Biochemist: The target is a DUF2007 domain-containing protein from Domibacillus: MSFESIKMLLEFMQHHRSTEIIYTFKNNNHPVAIVSLKNIGIIQIIFSQLPHEISYYHDADEAASVIDKLIN

The starting antibody Fv, numbered sequentially along each chain, is: VH: EVQLVESGGNLVQPGGSLRLSCEVSGFTIDDYPFSWVRQAPGQGLEWLSIIVVEDFTYYAESVKDRFTISRPDSKNTLYLQMNSLRAEDTGTYFCARLGFGHPLSFDVWGQGTTVTVSS VL: DIQMTQSPSSLSASVGDRVTITCQASQDVDDDVNWYQQKPGKAPKLLIYGASSLYTGVSSKFSGSGSGTHFTLTISSLQPEDIATYYCQQYLSATPSFGGGTKVEIK

Modelled complex:
């Protein structure tokens, strides 16, 4: 999945006011990050690698860069 | 130049199956969401489905469990698999690209392909 | 589901007339409303996005306004090339929906 596809998915999630959208990114069929929205438009990334760190992003471009490194 | 070209529309019997194709050129297909939108003869537009990424799709209730949108990696082609076809599925089927920006909108459309479901 | 109700369903006007088309949402959709033009036998074309923003290359005779539940599309001076059906569309929900359309004809 390209950087552009990751960014597109995050922007789609941010646009729709649903807070129930959760997406799991995988590398070689192995979960690496779980992404959801907190508050309107704040991207939460939960990393699957121990200790399961959590990061927050306002910017889809920045969040997509982090995810791109995990899956590519 | 950005283009969408639909194909695969045909005459089919009720209960039959048909696969529509949308060939994409002038941009990278994986960078955009895509939808299928249909229009029965003399009627308005009806949104059917969207694919955002391969495993992230939504469907209208009228076609849920009968239609499947897909985007295989090896082609610049979007598909709509239509099963258990009914007379009310008759119409012109458009593929449309969802443009990035605020708000989201269908900024590029194909010319459509015609499906007729009749015995 | 968010329903979009257009009115009128059809209208006839003279060349040069100002034409106004309305669209009503069943719930608050902010400004997440788009307008499309479809000429007979053709695919739809995007005119207005975000209730009021003009899409690239679209004539400034088209304008949109509204927020919440009430939206309008205005054609400032109707010309023969504007014969078409016009659709509003909400995209606040992940499952967009179109209005029923407004056919515009010239007397």
């Amino acid at each position: 999945m390209s950087f552009e596809s990751i960014k597109m998915l995050l922007e789609f999630m941010q646009h729709h006011r649903s807070t129930e959208i959760i997406y799991t990114f995988k590398n070689n069929n192995h979960p690496v990050a779980i992404v959801s929205l907190k508050n309107i438009g704040i991207i939460q990334i939960i990393f699957s690698q121990l200790p399961h760190e959590i990061s927050y992003y306002h910017d889809a471009d920045e969040a997509a860069s982090v995810i791109d490194k995990l899956i590519n | 130049e950005v283009q969408l070209v639909e194909s695969g529309g045909n005459l089919v019997q009720p209960g039959g199956s048909l696969r529509l194709s949308c060939e994409v050129s002038g941009f990278t297909i994986d960078d955009y969401p895509f939808s299928w939108v249909r229009q029965a003869p003399g009627q308005g537009l009806e949104w059917l489905s969207i694919i955002v990424v391969e495993d992230f799709t939504y469907y209208a209730e009228s076609v849920k469990d009968r239609f499947t949108i897909s985007r295989p990696d090896s082609k610049n082609t979007l598909y709509l698999q239509m099963n258990s076809l009914r007379a009310e599925d008759t119409g012109t089927y458009f593929c449309a690209r969802l443009g990035f920006g605020h708000p989201l909108s269908f900024d590029v459309w194909g010319q459509g392909t015609t499906v007729t479901v009749s015995s | 589901d968010i329903q979009m109700t257009q009115s009128p369903s059809s209208l006839s006007a003279s060349v040069g007339d100002r034409v106004t088309i309305t669209c009503q949402a069943s719930q608050d959709v902010d400004d997440d409303v788009n307008w499309y033009q479809q000429k007979p036998g053709k695919a739809p074309k995007l005119l207005i996005y975000g209730a009021s923003s003009l899409y690239t290359g679209v004539s400034s005779k088209f304008s949109g306004s509204g927020s919440g539940t009430h939206f309008t599309l205005t054609i400032s001076s109707l010309q023969p090339e504007d014969i078409a059906t016009y659709y509003c569309q909400q995209y606040l929900s992940a499952t967009p929906s179109f209005g029923g359309g407004t056919k515009v004809e010239i007397k």

Structural biologist: Every structure and outcome here is a computed prediction, not a laboratory measurement.

Biochemist: What does the first round, VH V52N/L104N with VL S93A, do?

Structural biologist: V52 in CDR-H2 packs against target L9 and F12, L104 in CDR-H3 against target F12 and H15, and S93 in CDR-L3 makes a backbone hydrogen bond to target H16. Predicted binding is far weaker, with no reliable pose. Two polar amides probably suit this hydrophobic helix face poorly.

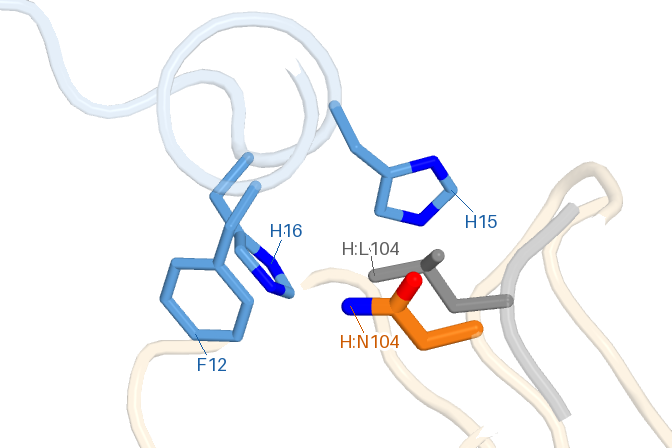
VH L104N, overlaid on the earlier pose near target F12, H15 and H16, with the old side chain gray, the new orange and the target blue. These views use one predicted model apiece and draw its polar contacts as dashes; the description keeps to bonds found in a majority of the models.

Biochemist: And VH Y32V/P33Y with VL A94T?

Structural biologist: In CDR-H1, Y32 grazes target M8 and P33 rests on it; VL A94 lies against target F12 and H16. The variant ranks far worse and has no dependable placement. Larger side chains at 33 and 94 may crowd the helix.

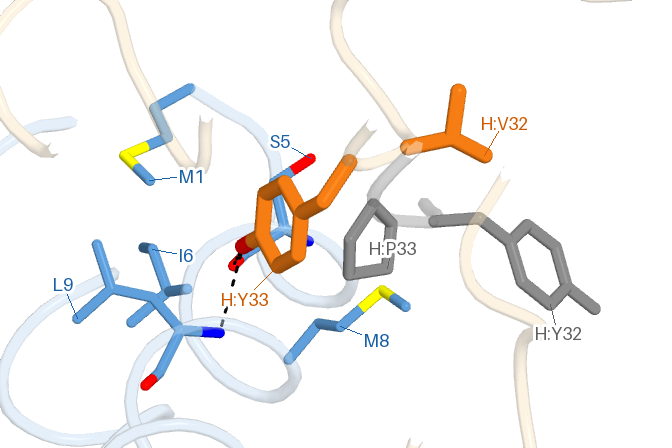
VH Y32V/P33Y with target M1, S5, I6, M8 and L9.

Biochemist: What about VH P103G/L104T with VL L92Y?

Structural biologist: P103 brushes target H15 and L104 packs on it, while VL L92 makes a backbone hydrogen bond to target H16. Predicted affinity is higher, so this becomes the baseline. T104 hydrogen-bonds to H15, and Y92 packs on target S18 with a backbone bond. VH F100 gains target F12 and H15, and VL A94 bonds to target T19, though VL Y91 and S93 lose bonds. A small hydroxyl may suit the histidine, but the three mutations share the credit.

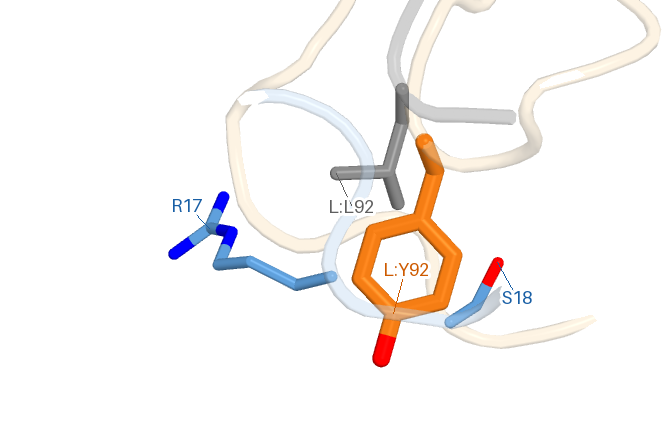
VL L92Y with target R17 and S18.

Biochemist: Next is VH D30L/F56R with VL S93D.

Structural biologist: D30 has a backbone bond to target S5, F56 covers target L9, F12, I21 and Y23, and S93 skims the target's H16 to T19 loop. The modelled interaction gets much weaker, and the pose is uncertain. Burying arginine's charge in that hydrophobic patch is a plausible cause.

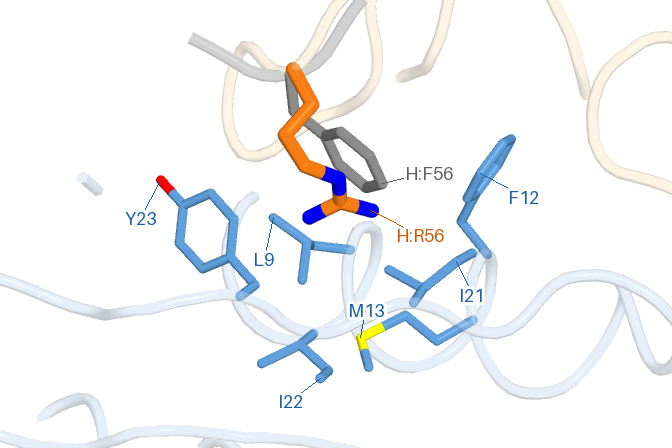
VH F56R, overlaid on the earlier pose, with target L9, F12, I21 and Y23.

Biochemist: How does VH D31H fare alone?

Structural biologist: D31, in CDR-H1, sits against target E4, placing two negative charges together. The mutation is expected to enhance affinity and joins the baseline. H31 still packs on E4, so the gain probably comes from relieving repulsion.

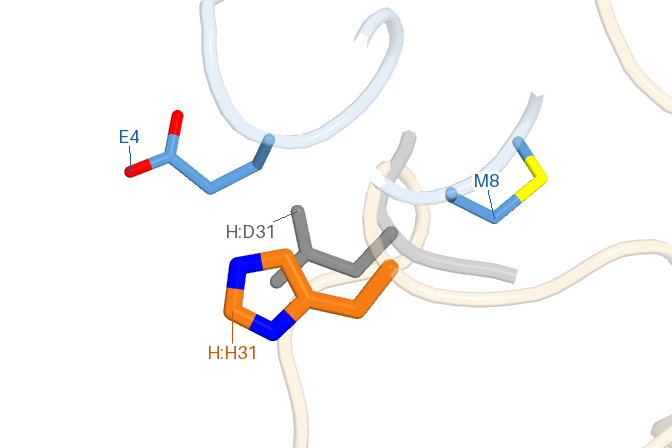
VH D31H with target E4 and M8.

Biochemist: Then VH V53L/H102G with VL T95Y?

Structural biologist: V53 nestles among target M1, L9 and Y23; neither H102 nor T95 holds a steady contact. Predicted affinity is much lower, without a trustworthy pose. Leucine may be too long there, or glycine may loosen CDR-H3.

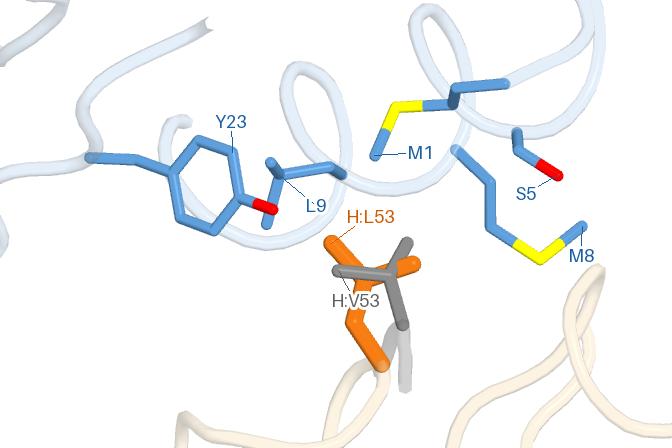
VH V53L with target M1, L9 and Y23.

Biochemist: What happens with VH V52G/F56Y/F100M?

Structural biologist: V52 contacts target M8, L9 and F12, F56 fills its hydrophobic patch, and F100 lies along target E11, F12 and H15. This ranks far worse, and no convincing complex emerges. Removing the valine likely leaves a cavity, though all three mutations alter central packing.

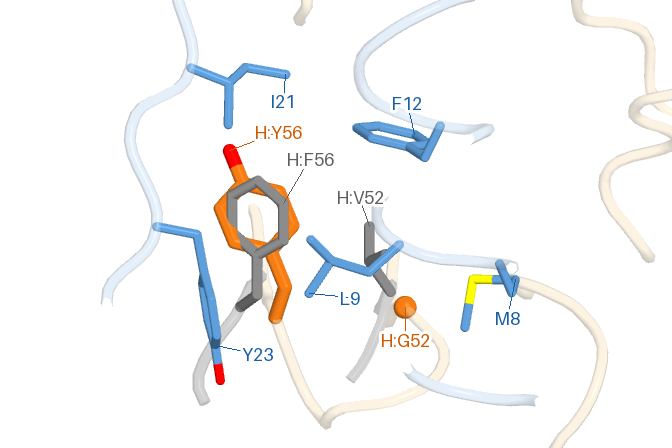
VH V52G/F56Y, overlaid on the earlier pose, with target M8, L9, F12, I21 and Y23.

Biochemist: And VH D30Y/T104Y with VL D31W?

Structural biologist: VH D30 bonds to target S2 and S5, T104 bonds to target H15, and VL D31 in CDR-L1 grazes target R17. Predicted binding is much weaker. Y30 keeps only the S5 bond, and W31 finds no steady partner. Y104 packs on target F12 and H15 and bonds to the helix backbone, but VH Y58 and F100 both lose F12. The large ring may displace its neighbors.

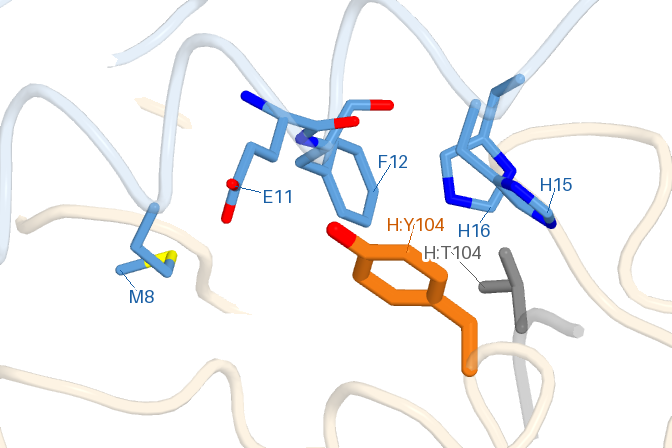
VH T104Y with target E11, F12 and H15.

Biochemist: What of VH F56L/Y58F with VL T95Y?

Structural biologist: F56 spans target L9, F12, I21 and Y23, Y58 packs on F12, and T95 has no stable contact. The modelled interaction gets stronger, and all three enter the baseline. L56 gives up F12, F58 reaches both F12 and I21, and Y95 just brushes target T19. VH F100 gains target M8 and T104 bonds to target H16, while VH L98 leaves F12. The smaller leucine may make room for F58, though no mutation is isolated.

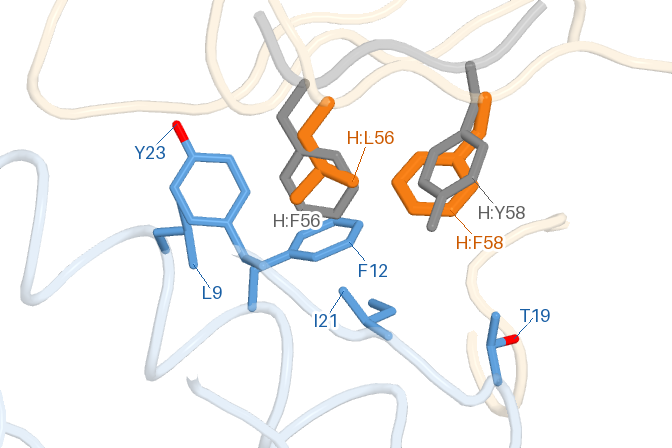
VH F56L/Y58F with target L9, F12, I21 and Y23.

Biochemist: How about VH G101P/F106M with VL D30E?

Structural biologist: G101 lightly touches target H15; the other two have no steady contact. Predicted affinity is about the same, so the baseline stands. P101 and M106 stay clear of the target, and VL E30 only grazes target R17. VH H102 gains a bond to target E11, perhaps offsetting contacts lost by VH F100 and T104.

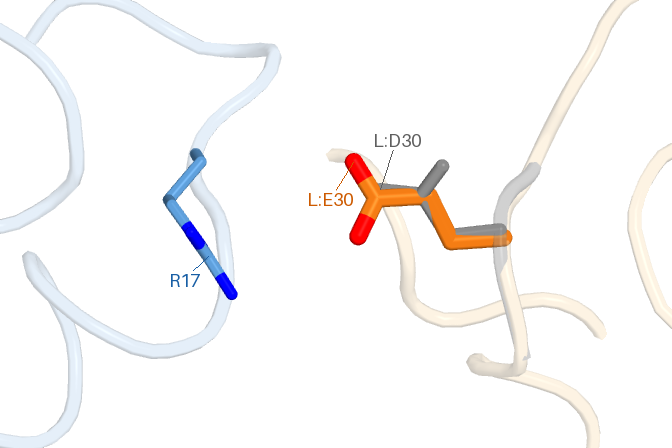
VL D30E with target R17.

Biochemist: Now VH L56H/F100P with VL Y92I.

Structural biologist: L56 packs on target L9, I21 and Y23, F100 on target M8, E11, F12 and H15, and Y92 on target S18. The set is expected to reduce affinity greatly. VH H56 loses I21, P100 makes no lasting contact, and I92 shifts to target R17. Losing the phenylalanine's broad coverage of the helix is probably costly.

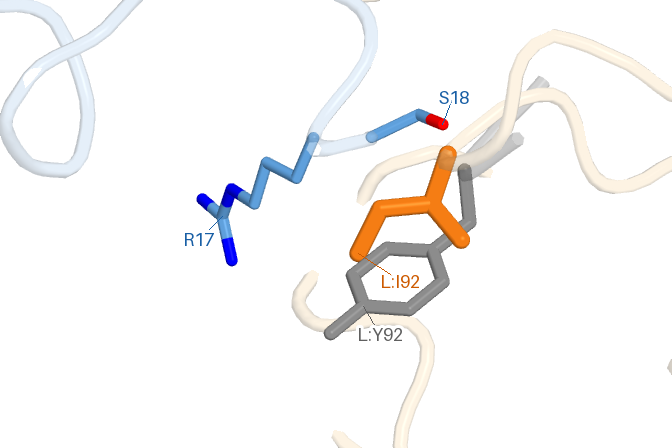
VL Y92I with target R17 and S18.

Biochemist: What do VH H31Y/G101A and VL Y92H give?

Structural biologist: VH H31 rests on target E4, G101 skims target H15, and Y92 holds target S18. This ranks worse, and the baseline stays. Y31 keeps E4, A101 loses touch, and H92 keeps S18 while adding backbone bonds. VH T104 switches from target H16 to H15, and VL Y91 loses its H16 bond. A looser hold on H16 might explain it, but the contacts aren't decisive.

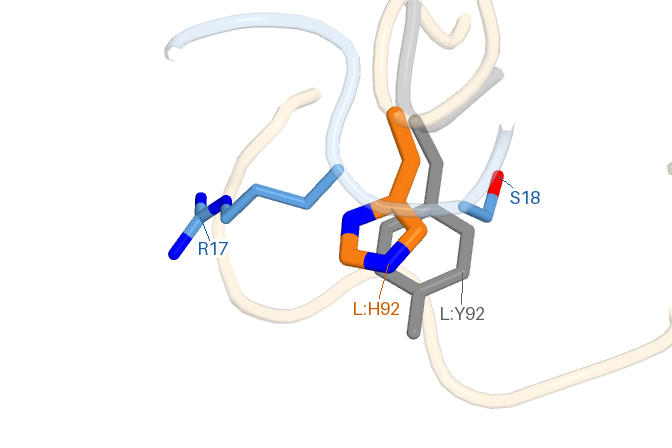
VL Y92H with target R17 and S18.

Biochemist: And VH L56T/G101S with VL Y92S?

Structural biologist: These replace the leucine on target L9, I21 and Y23, the glycine near target H15 and the ring on target S18. Predicted binding is far weaker. T56 only grazes L9 and Y23, S101 has no firm contact, and S92 keeps the backbone bond without the packing. VL S93 and A94 also lose target H16. The small polar replacements at 56 and 92 likely leave too much surface uncovered.

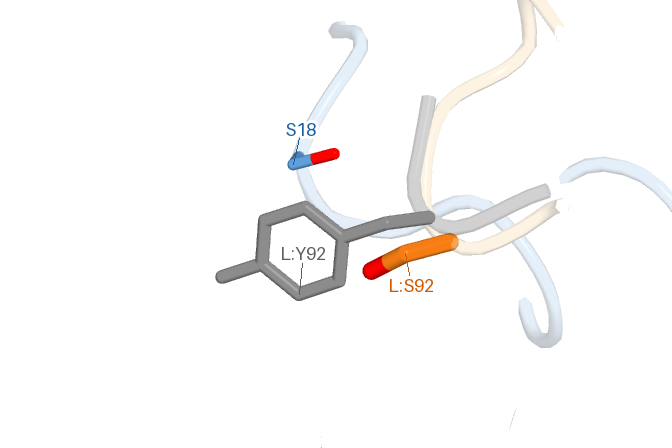
VL Y92S with target S18.

Biochemist: What about VH Y32S/F58A with VL S93Y?

Structural biologist: Y32 brushes target M8, F58 packs on target F12 and I21, and S93 makes backbone bonds to target H16 and S18. Predicted affinity is far lower. S32 still brushes M8, A58 loses both partners, and Y93 trades its bonds for packing on target R17 and S18. VH P33 and I50 also lose F12, suggesting that the hydrophobic cluster loosens.

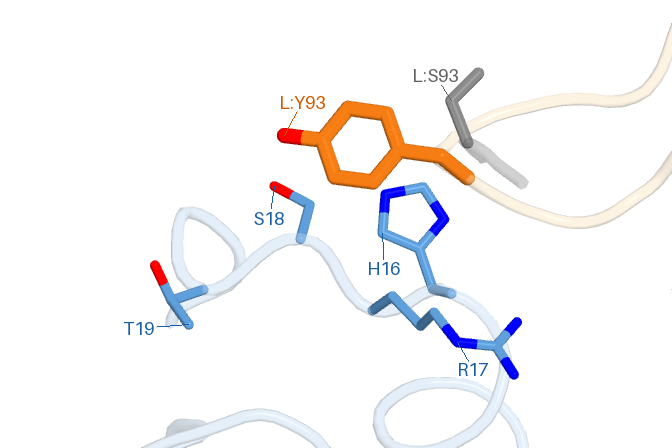
VL S93Y with target H16, R17 and S18.

Biochemist: And VL Y92F by itself?

Structural biologist: Y92 packs on target S18 and makes a backbone bond to it. Predicted binding is essentially unchanged, so tyrosine stays. F92 preserves both contacts, which suggests the hydroxyl is dispensable.

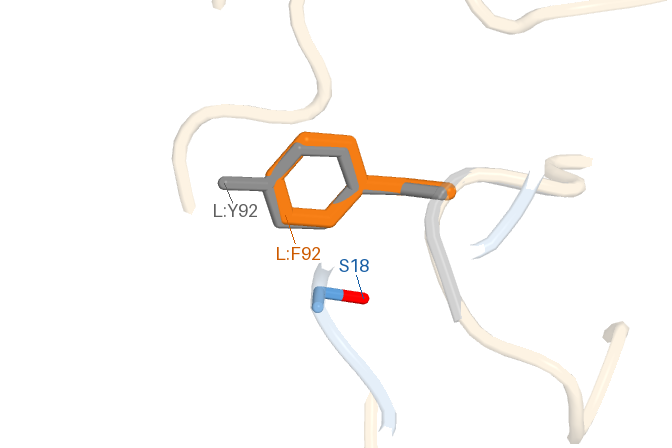
VL Y92F with target S18.

Biochemist: Which design comes out best overall?

Structural biologist: The baseline from round nine, carrying VH D31H/F56L/Y58F/P103G/L104T and VL L92Y/T95Y. It ranks far better than the start and has a confidently predicted interface: VH: EVQLVESGGNLVQPGGSLRLSCEVSGFTIDHYPFSWVRQAPGQGLEWLSIIVVEDLTFYAESVKDRFTISRPDSKNTLYLQMNSLRAEDTGTYFCARLGFGHGTSFDVWGQGTTVTVSS VL: DIQMTQSPSSLSASVGDRVTITCQASQDVDDDVNWYQQKPGKAPKLLIYGASSLYTGVSSKFSGSGSGTHFTLTISSLQPEDIATYYCQQYYSAYPSFGGGTKVEIK

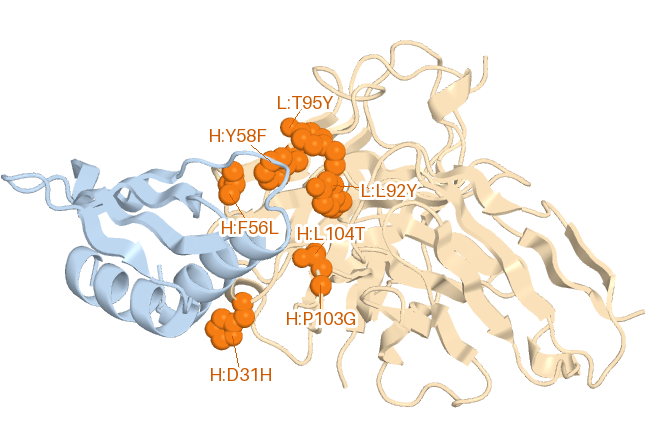
The whole final complex, with the target pale blue, the binder pale orange and side chains that differ from the start as orange spheres.

Biochemist: So what does this target want from a binder?

Structural biologist: The predictions favor close hydrophobic packing over target M8, L9, F12, I21 and Y23. VH P33, I50, V52, V53 and L56 supply compact nonpolar side chains, VH F58 and F100 supply rings, and VH D55 hydrogen-bonds to Y23. Beside target E4, they prefer histidine to aspartate at VH 31. Near target H15 and H16, they favor a small hydrogen-bonding threonine at VH 104. Along the target's H16 to T19 loop, they favor backbone bonds from VL 91 to 94, with tyrosine or phenylalanine at 92 and small residues at 93 and 94.

Avoid a negative charge facing target E4, polar or charged side chains at VH 52 and 56, loss of the rings at VH 58 and 100, and extra bulk at VH 33, 53 and 104. Only the first warning rests on a single mutation; the rest are inferred from mutations made together.